Interviewer: The target is phosphoenolpyruvate--glycerone phosphotransferase, or possibly one domain of it: MVGIVVVSHSQKLAEGVVELASLMAPETPMKAAGGMDDGGFGTSFEKITEAIDEVYSDDGVAIFMDLGSAVMTTEMVLESMEDRKVKMVDCPVTEGAIAAAVVAAGGASLEEVVQVAQASKEQAKF

The starting design is a 66-residue minibinder: SSAEERRRAFARAASRLLRRASRGEVDDLDAEIERVLETVEDTEPGRLQRSAFLFAAAILRRVRNQ

Predicted starting complex, target first:
């Protein structure tokens, strides 16, 4: 099953996204990777790496983030694991991660998960 | 708890329907969505599940039709 990682400068924000997604996709492997190791605002290479490892399988991992300021740290992590199936997805973090987690629970491939999550950019709330 | 069990059962039914739909195996998706929604609870968590399910279904319908 495709794993989900949510990256943010705020651990509470990342955990909140995972909490909402888990309501619809409780069986989807998901991990929040927000904040610094000491709990402060920021990003942590080690937390992102550990989160990916925790949810990883041959089906791969999709990574979501709230703000683009986390992109550089996440890219560095991905460079350290080029032999793995790991993709960052550019989408609204909450909507994209929820849609991704639901279709992942249904057995979608990583490519399908990424496509659905990217399309969330164009889906209106109302 | 039994509320938690009901939420998980709804989530599984919703996920299974959306997977079948993604594979073109559903003739009347709108009818199947309404059937799944009959089991969602009228509670704050249930309303959230409904919103998330309908949002994912709308995205999937869009992706399939492109």
């Amino acid at each position: 099953m495709v794993g989900i990682v949510v990256v943010s400068h705020s651990q509470k924000l990342a955990e909140g996204v995972v909490e909402l997604a888990s309501l619809m996709a409780p069986e989807t492997p998901m991990k929040a990777a927000g904040g610094m190791d000491d709990g402060g605002f920021g990003t942590s290479f080690e937390k992102i790496t550990e989160a990916i490892d925790e949810v990883y399988s041959d089906d791969g991992v999709a990574i979501f983030m709230d703000l683009g300021s986390a992109v550089m740290t996440t890219e560095m992590v991905l460079e350290s694991m080029e032999d793995r199936k790991v993709k960052m997805v550019d989408c609204p973090v909450t909507e994209g991660a929820i849609a991704a987690a639901v279709v992942a629970a249904g057995g979608a491939s990583l490519e399908e998960v990424v496509q659905v999550a990217q399309a969330s950019k164009e889906q209106a709330k109302f | 708890s039994s509320a938690e069990e009901r939420r998980r059962a709804f989530a599984r039914a919703a996920s299974r329907l959306l997977r079948r739909a993604s594979r073109g195996e559903v003739d009347d998706l709108d009818a199947e969505i309404e059937r799944v929604l009959e089991t969602v609870e009228d509670t704050e968590p249930g309303r959230l599940q409904r919103s998330a399910f309908l949002f994912a279904a709308a995205i999937l319908r869009r992706v399939r039709n492109q």

Where do they meet?

Designer: The binder's first and third helices cover a largely helical surface, including the target's Leu23, Met24, Val116 and Gln123, with loops at Pro26 and Gly107 alongside. All structures and changes in binding here are computed, not measured. Each variant is compared with the template, the best design so far.

Interviewer: What happens with binder glutamine 49 to isoleucine and phenylalanine 55 to glutamate?

Designer: The calculation disfavors the pair, and cannot place the binder reliably. In the template's third helix, Gln49 hydrogen-bonds to the backbone of target Leu23, while Phe55 rests against target Glu95, Ser120 and Gln123. Isoleucine cannot make that bond, and glutamate would put like charges together, so either could be responsible.

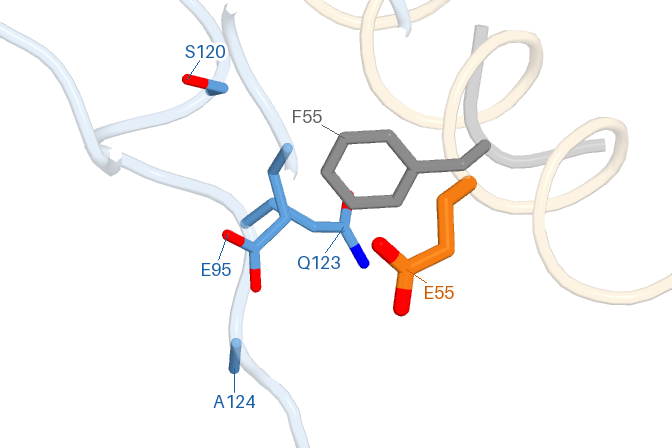
Phenylalanine 55 to glutamate, with the old side chain gray, the new one orange, and target Glu95, Ser120, Gln123 and Ala124 blue. In every panel, a dashed line is a polar contact in that particular model; the text counts only contacts that most of the models share.

Interviewer: And arginine 23 to glutamate, in the first helix?

Designer: Predicted binding is essentially unchanged. The arginine only grazes target Gly107 and the glutamate finds no lasting partner, so there seems little to lose.

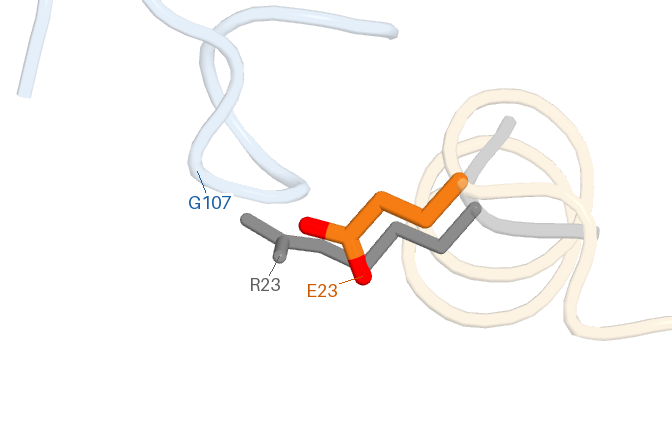
Arginine 23 to glutamate, beside target Gly107.

Interviewer: What about proline 45 to leucine with isoleucine 59 to valine?

Designer: The modelled interaction gets stronger, and this becomes the template. Leu45 has less contact with target Leu23 than the proline had. Val59 keeps target Val116, Ser120 and Gln123 and adds Ala119, while binder Arg62 gains a hydrogen bond to target Glu122's backbone. The smaller valine may let the third helix settle closer, though neither mutation is tested alone.

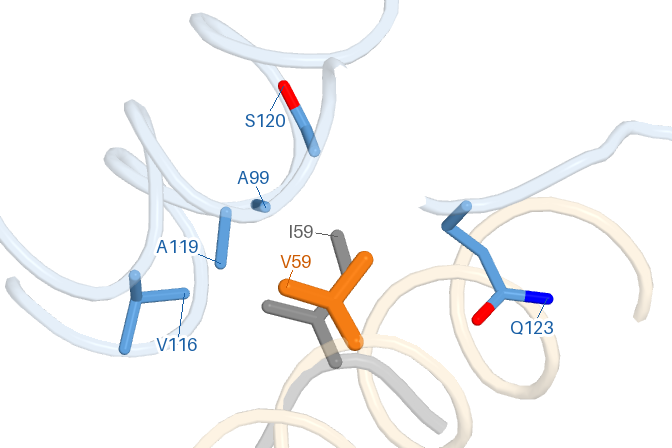
Isoleucine 59 to valine, among target Val116, Ala119, Ser120 and Gln123.

Interviewer: Suppose that leucine 45 then goes to glutamate.

Designer: The calculation has no real preference. Glu45 lies against target Leu23, binder Arg23 gains a salt bridge to target Glu112, and binder Gln66 hydrogen-bonds to target Glu122. These additions bring no predicted benefit, so leucine stays.

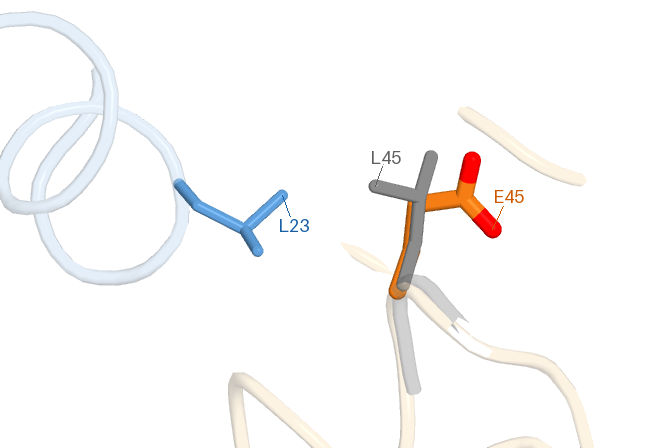
Leucine 45 to glutamate, next to target Leu23.

Interviewer: One turn along, leucine 48 to glycine?

Designer: That is predicted to diminish binding, and the binder's placement becomes uncertain. Leu48 nestles against target Leu20 and Leu23. Glycine removes that hydrophobic side chain and tends to loosen helices, both plausible costs.

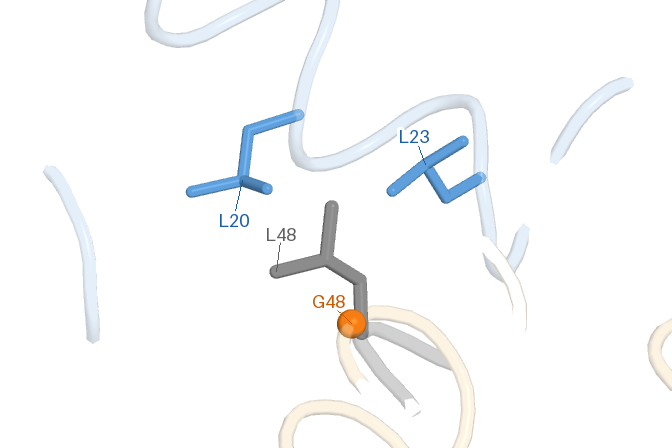
Leucine 48 to glycine, facing target Leu20 and Leu23.

Interviewer: How does alanine 31 to proline fare?

Designer: The modelled interaction holds level. This position is in the binder's second helix, and neither residue keeps contact with the target.

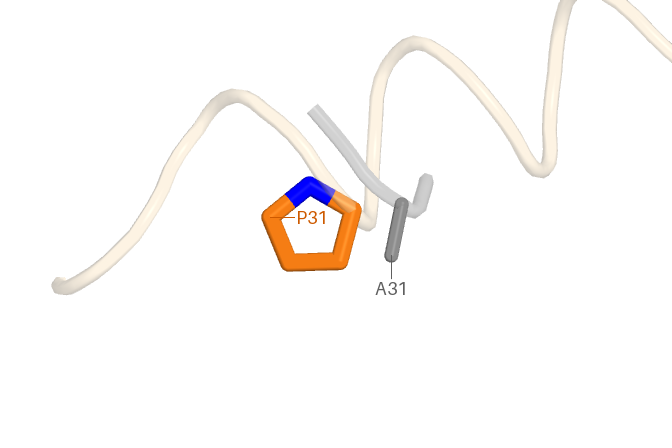
Alanine 31 to proline, with no target residue near enough to draw.

Interviewer: Take alanine 11 to leucine together with phenylalanine 55 to tryptophan.

Designer: The calculation strongly disfavors them, yielding no dependable binding arrangement. Ala11, in the first helix, sits against target Met24, and Phe55 already meets target Glu95, Ser120 and Gln123. Both replacements are bulkier, so crowding at either spot is plausible.

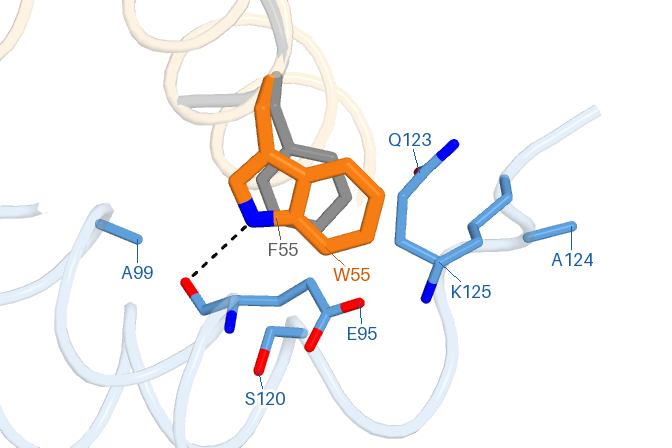
Phenylalanine 55 to tryptophan, near target Glu95, Ser120 and Gln123.

Interviewer: And alanine 52 to isoleucine?

Designer: It is predicted to boost binding, and joins the template. Both residues contact target Met24 from the third helix, but isoleucine probably fills this hydrophobic space more fully. Elsewhere, binder Arg62 settles against target Gln123, while Phe55 leaves target Ser120.

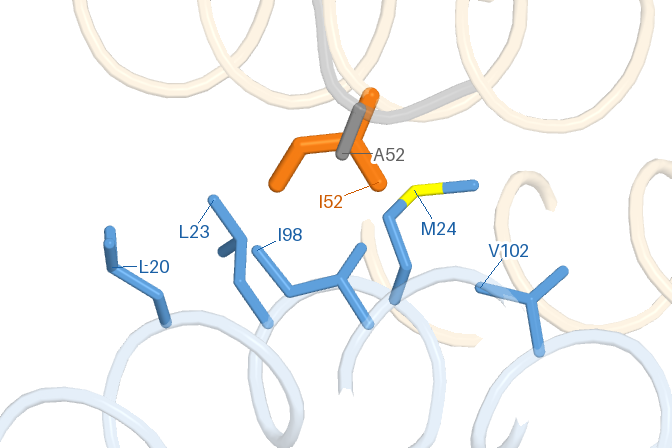
Alanine 52 to isoleucine, among target Leu20, Leu23, Met24, Ile98 and Val102.

Interviewer: What does arginine 23 to tryptophan do?

Designer: Predicted binding hardly moves, so arginine stays. It skims target Gly107 and Glu112, whereas tryptophan skims only Glu112, and binder Ser15 loses its hydrogen bond to target Val102's backbone. As with glutamate, this peripheral position seems tolerant.

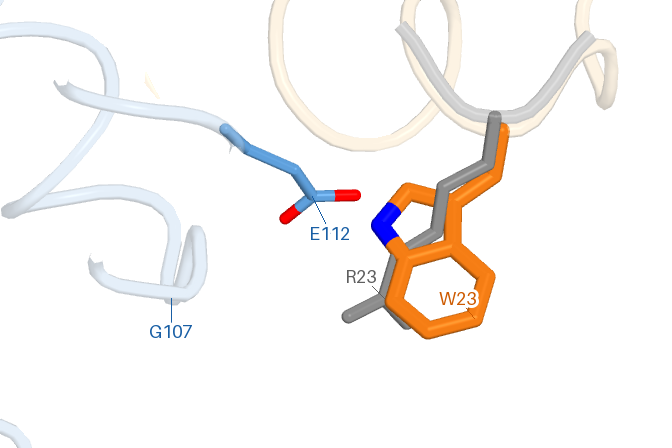
Arginine 23 to tryptophan, near target Gly107 and Glu112.

Interviewer: Consider leucine 18 to valine, isoleucine 52 to phenylalanine and valine 63 to tryptophan.

Designer: The modelled interaction gets weaker, although each new residue touches more. Val18 meets target Val102 and Val103, Phe52 reaches beyond target Met24 to Leu20, Leu23 and Ile98, and Trp63 hydrogen-bonds to target Gln115. However, binder Ser15 loses its bond to target Val102, and binder Ala58 and Arg62 no longer lie snugly against target Gln123. The large rings may prop the helices away, but the effects cannot be separated.

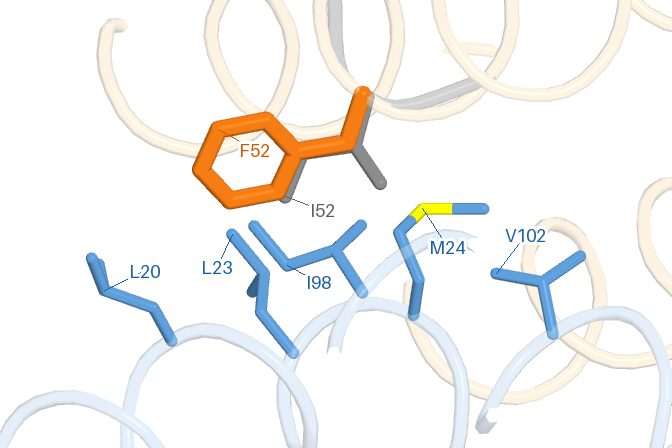
Isoleucine 52 to phenylalanine, among target Leu20, Leu23, Met24, Ile98 and Val102.

Interviewer: What of arginine 8 to glutamine, alanine 14 to histidine and alanine 56 to serine?

Designer: Predicted binding falls sharply, with no trustworthy placement of the binder. Arg8 had rested on target Pro26, while Ala14 and Ala56 brushed target Met24 and Val102, respectively. Histidine may be too large, or serine too polar, beside those hydrophobic residues, and shortening Arg8 could also matter.

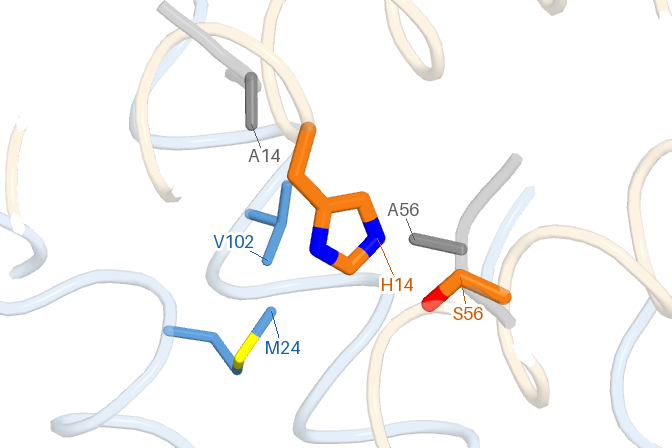
Alanine 14 to histidine and alanine 56 to serine, near target Met24 and Val102.

Interviewer: And arginine 12 to lysine with serine 15 to glutamate?

Designer: This first-helix pair is disfavored by the calculation. Arg12's salt bridge to target Glu27 dwindles to a glancing contact. Glu15 still touches target Ala105 but lacks serine's bond to the backbone of Val102. Binder Gln49 also loses its bond to target Leu23, and added packing by Ile52 and Phe55 apparently fails to compensate.

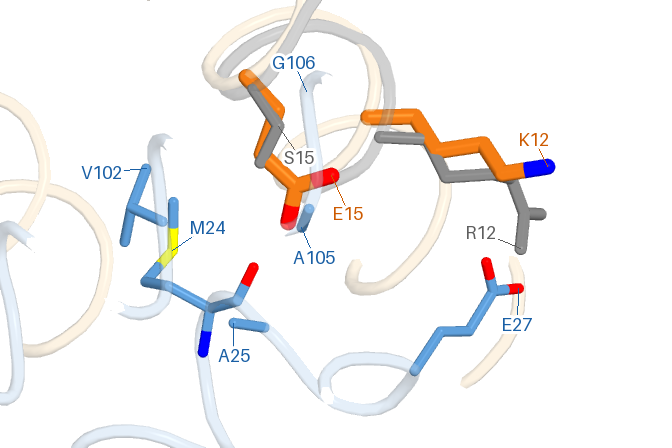
Serine 15 to glutamate and arginine 12 to lysine, near target Glu27, Val102 and Ala105.

Interviewer: What if arginine 12 goes to glutamine, and arginine 62 to lysine?

Designer: The modelled interaction stays about the same, as does the template. Gln12 hydrogen-bonds to target Glu27 in place of the salt bridge. Lys62 lies along target Glu122 and Gln123 without arginine's hydrogen bonds. Neither arginine appears essential.

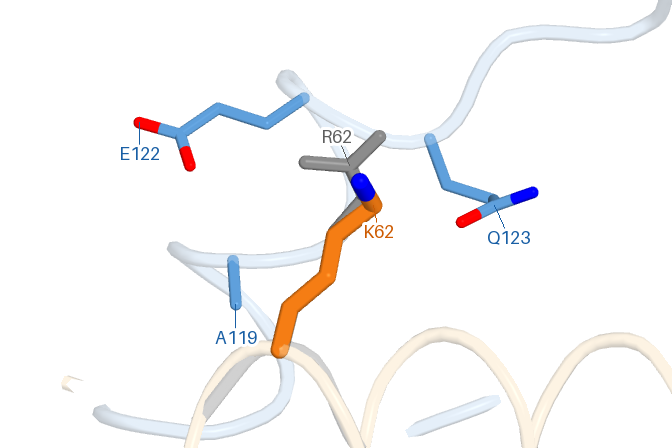
Arginine 62 to lysine, beside target Glu122 and Gln123.

Interviewer: Next door, valine 63 to isoleucine?

Designer: The calculation is indifferent, so valine remains. Isoleucine keeps target Gln115 and Val116 and adds Ala119, while binder Arg62 loses its packing on target Gln123. The extra carbon seems accommodated without being useful.

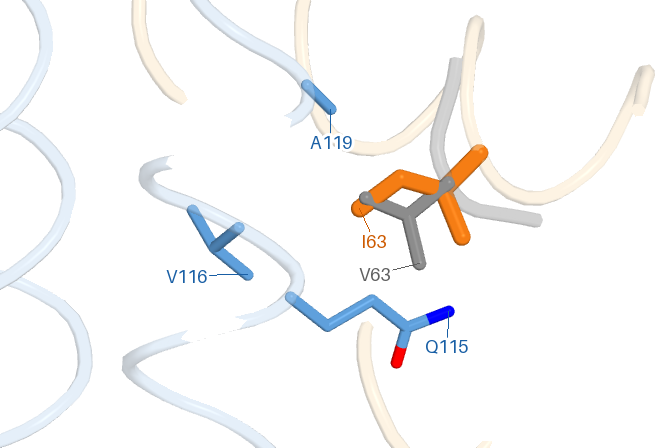
Valine 63 to isoleucine, against target Gln115, Val116 and Ala119.

Interviewer: How about arginine 19 to lysine and alanine 58 to leucine?

Designer: Together they are predicted to diminish binding. Lys19 follows the target's Gly106 to Ala108 stretch but lacks arginine's hydrogen bond to the Gly106 backbone. Leu58 makes less contact with target Gln123 than alanine did, and binder Val63 leaves target Val116. Leucine's bulk may displace the third helix.

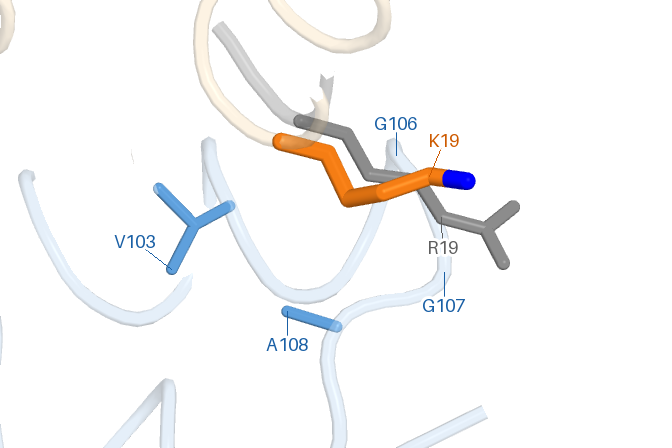
Arginine 19 to lysine, along target Gly106, Gly107 and Ala108.

Interviewer: And arginine 19 to alanine, alanine 58 to glycine and leucine 60 to valine?

Designer: The modelled interaction gets much stronger, and all three enter the template. Ala19 sits against target Val103 and Gly106, Gly58 only brushes target Gln123, and Val60 meets target Val116, where leucine had no steady contact. Binder Ser15 and Arg23 gain packing on target Val102 and Glu112, respectively. Smaller side chains may allow a closer approach, though none can be credited alone. Arg19's hydrogen bond is gone here too, so its loss is a doubtful explanation for the lysine variant.

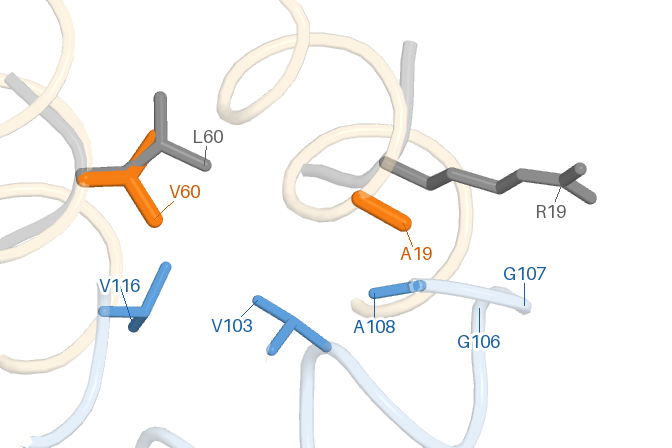
Arginine 19 to alanine and leucine 60 to valine, near target Val103, Gly106 and Val116.

Interviewer: Which design is best overall?

Designer: That last variant, predicted to bind far better than the start, with a confidently modelled interface. It carries Ala19, Leu45, Ile52, Gly58, Val59 and Val60: SSAEERRRAFARAASRLLARASRGEVDDLDAEIERVLETVEDTELGRLQRSIFLFAAGVVRRVRNQ

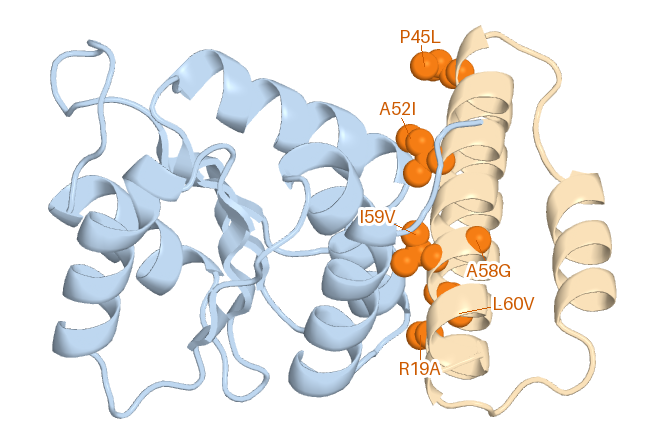
The final complex, with the target pale blue, the binder pale orange, and side chains that differ from the start as orange spheres.

Interviewer: So what does this target want from a binder?

Designer: The predictions favor medium hydrophobic side chains at binder positions 48 and 52, covering target Leu20, Leu23 and Met24. These have the clearest support, from single mutations. The favored design also has valines at 59, 60 and 63 around target Val116, Phe55 against target Glu95 and Gln123, and small residues at 11, 19 and 58. Binder Ser15 and Gln49 supply hydrogen bonds to the target's backbone, while positions 23, 31 and 45 tolerate the substitutions tried.

The calculation argues against glycine at 48. Less certainly, since they come in combinations, it disfavors added bulk at 11, 14, 55 or 58, large rings at 52 and 63, and glutamate at 15 or 55. Close fit appears to matter more than extra contacts.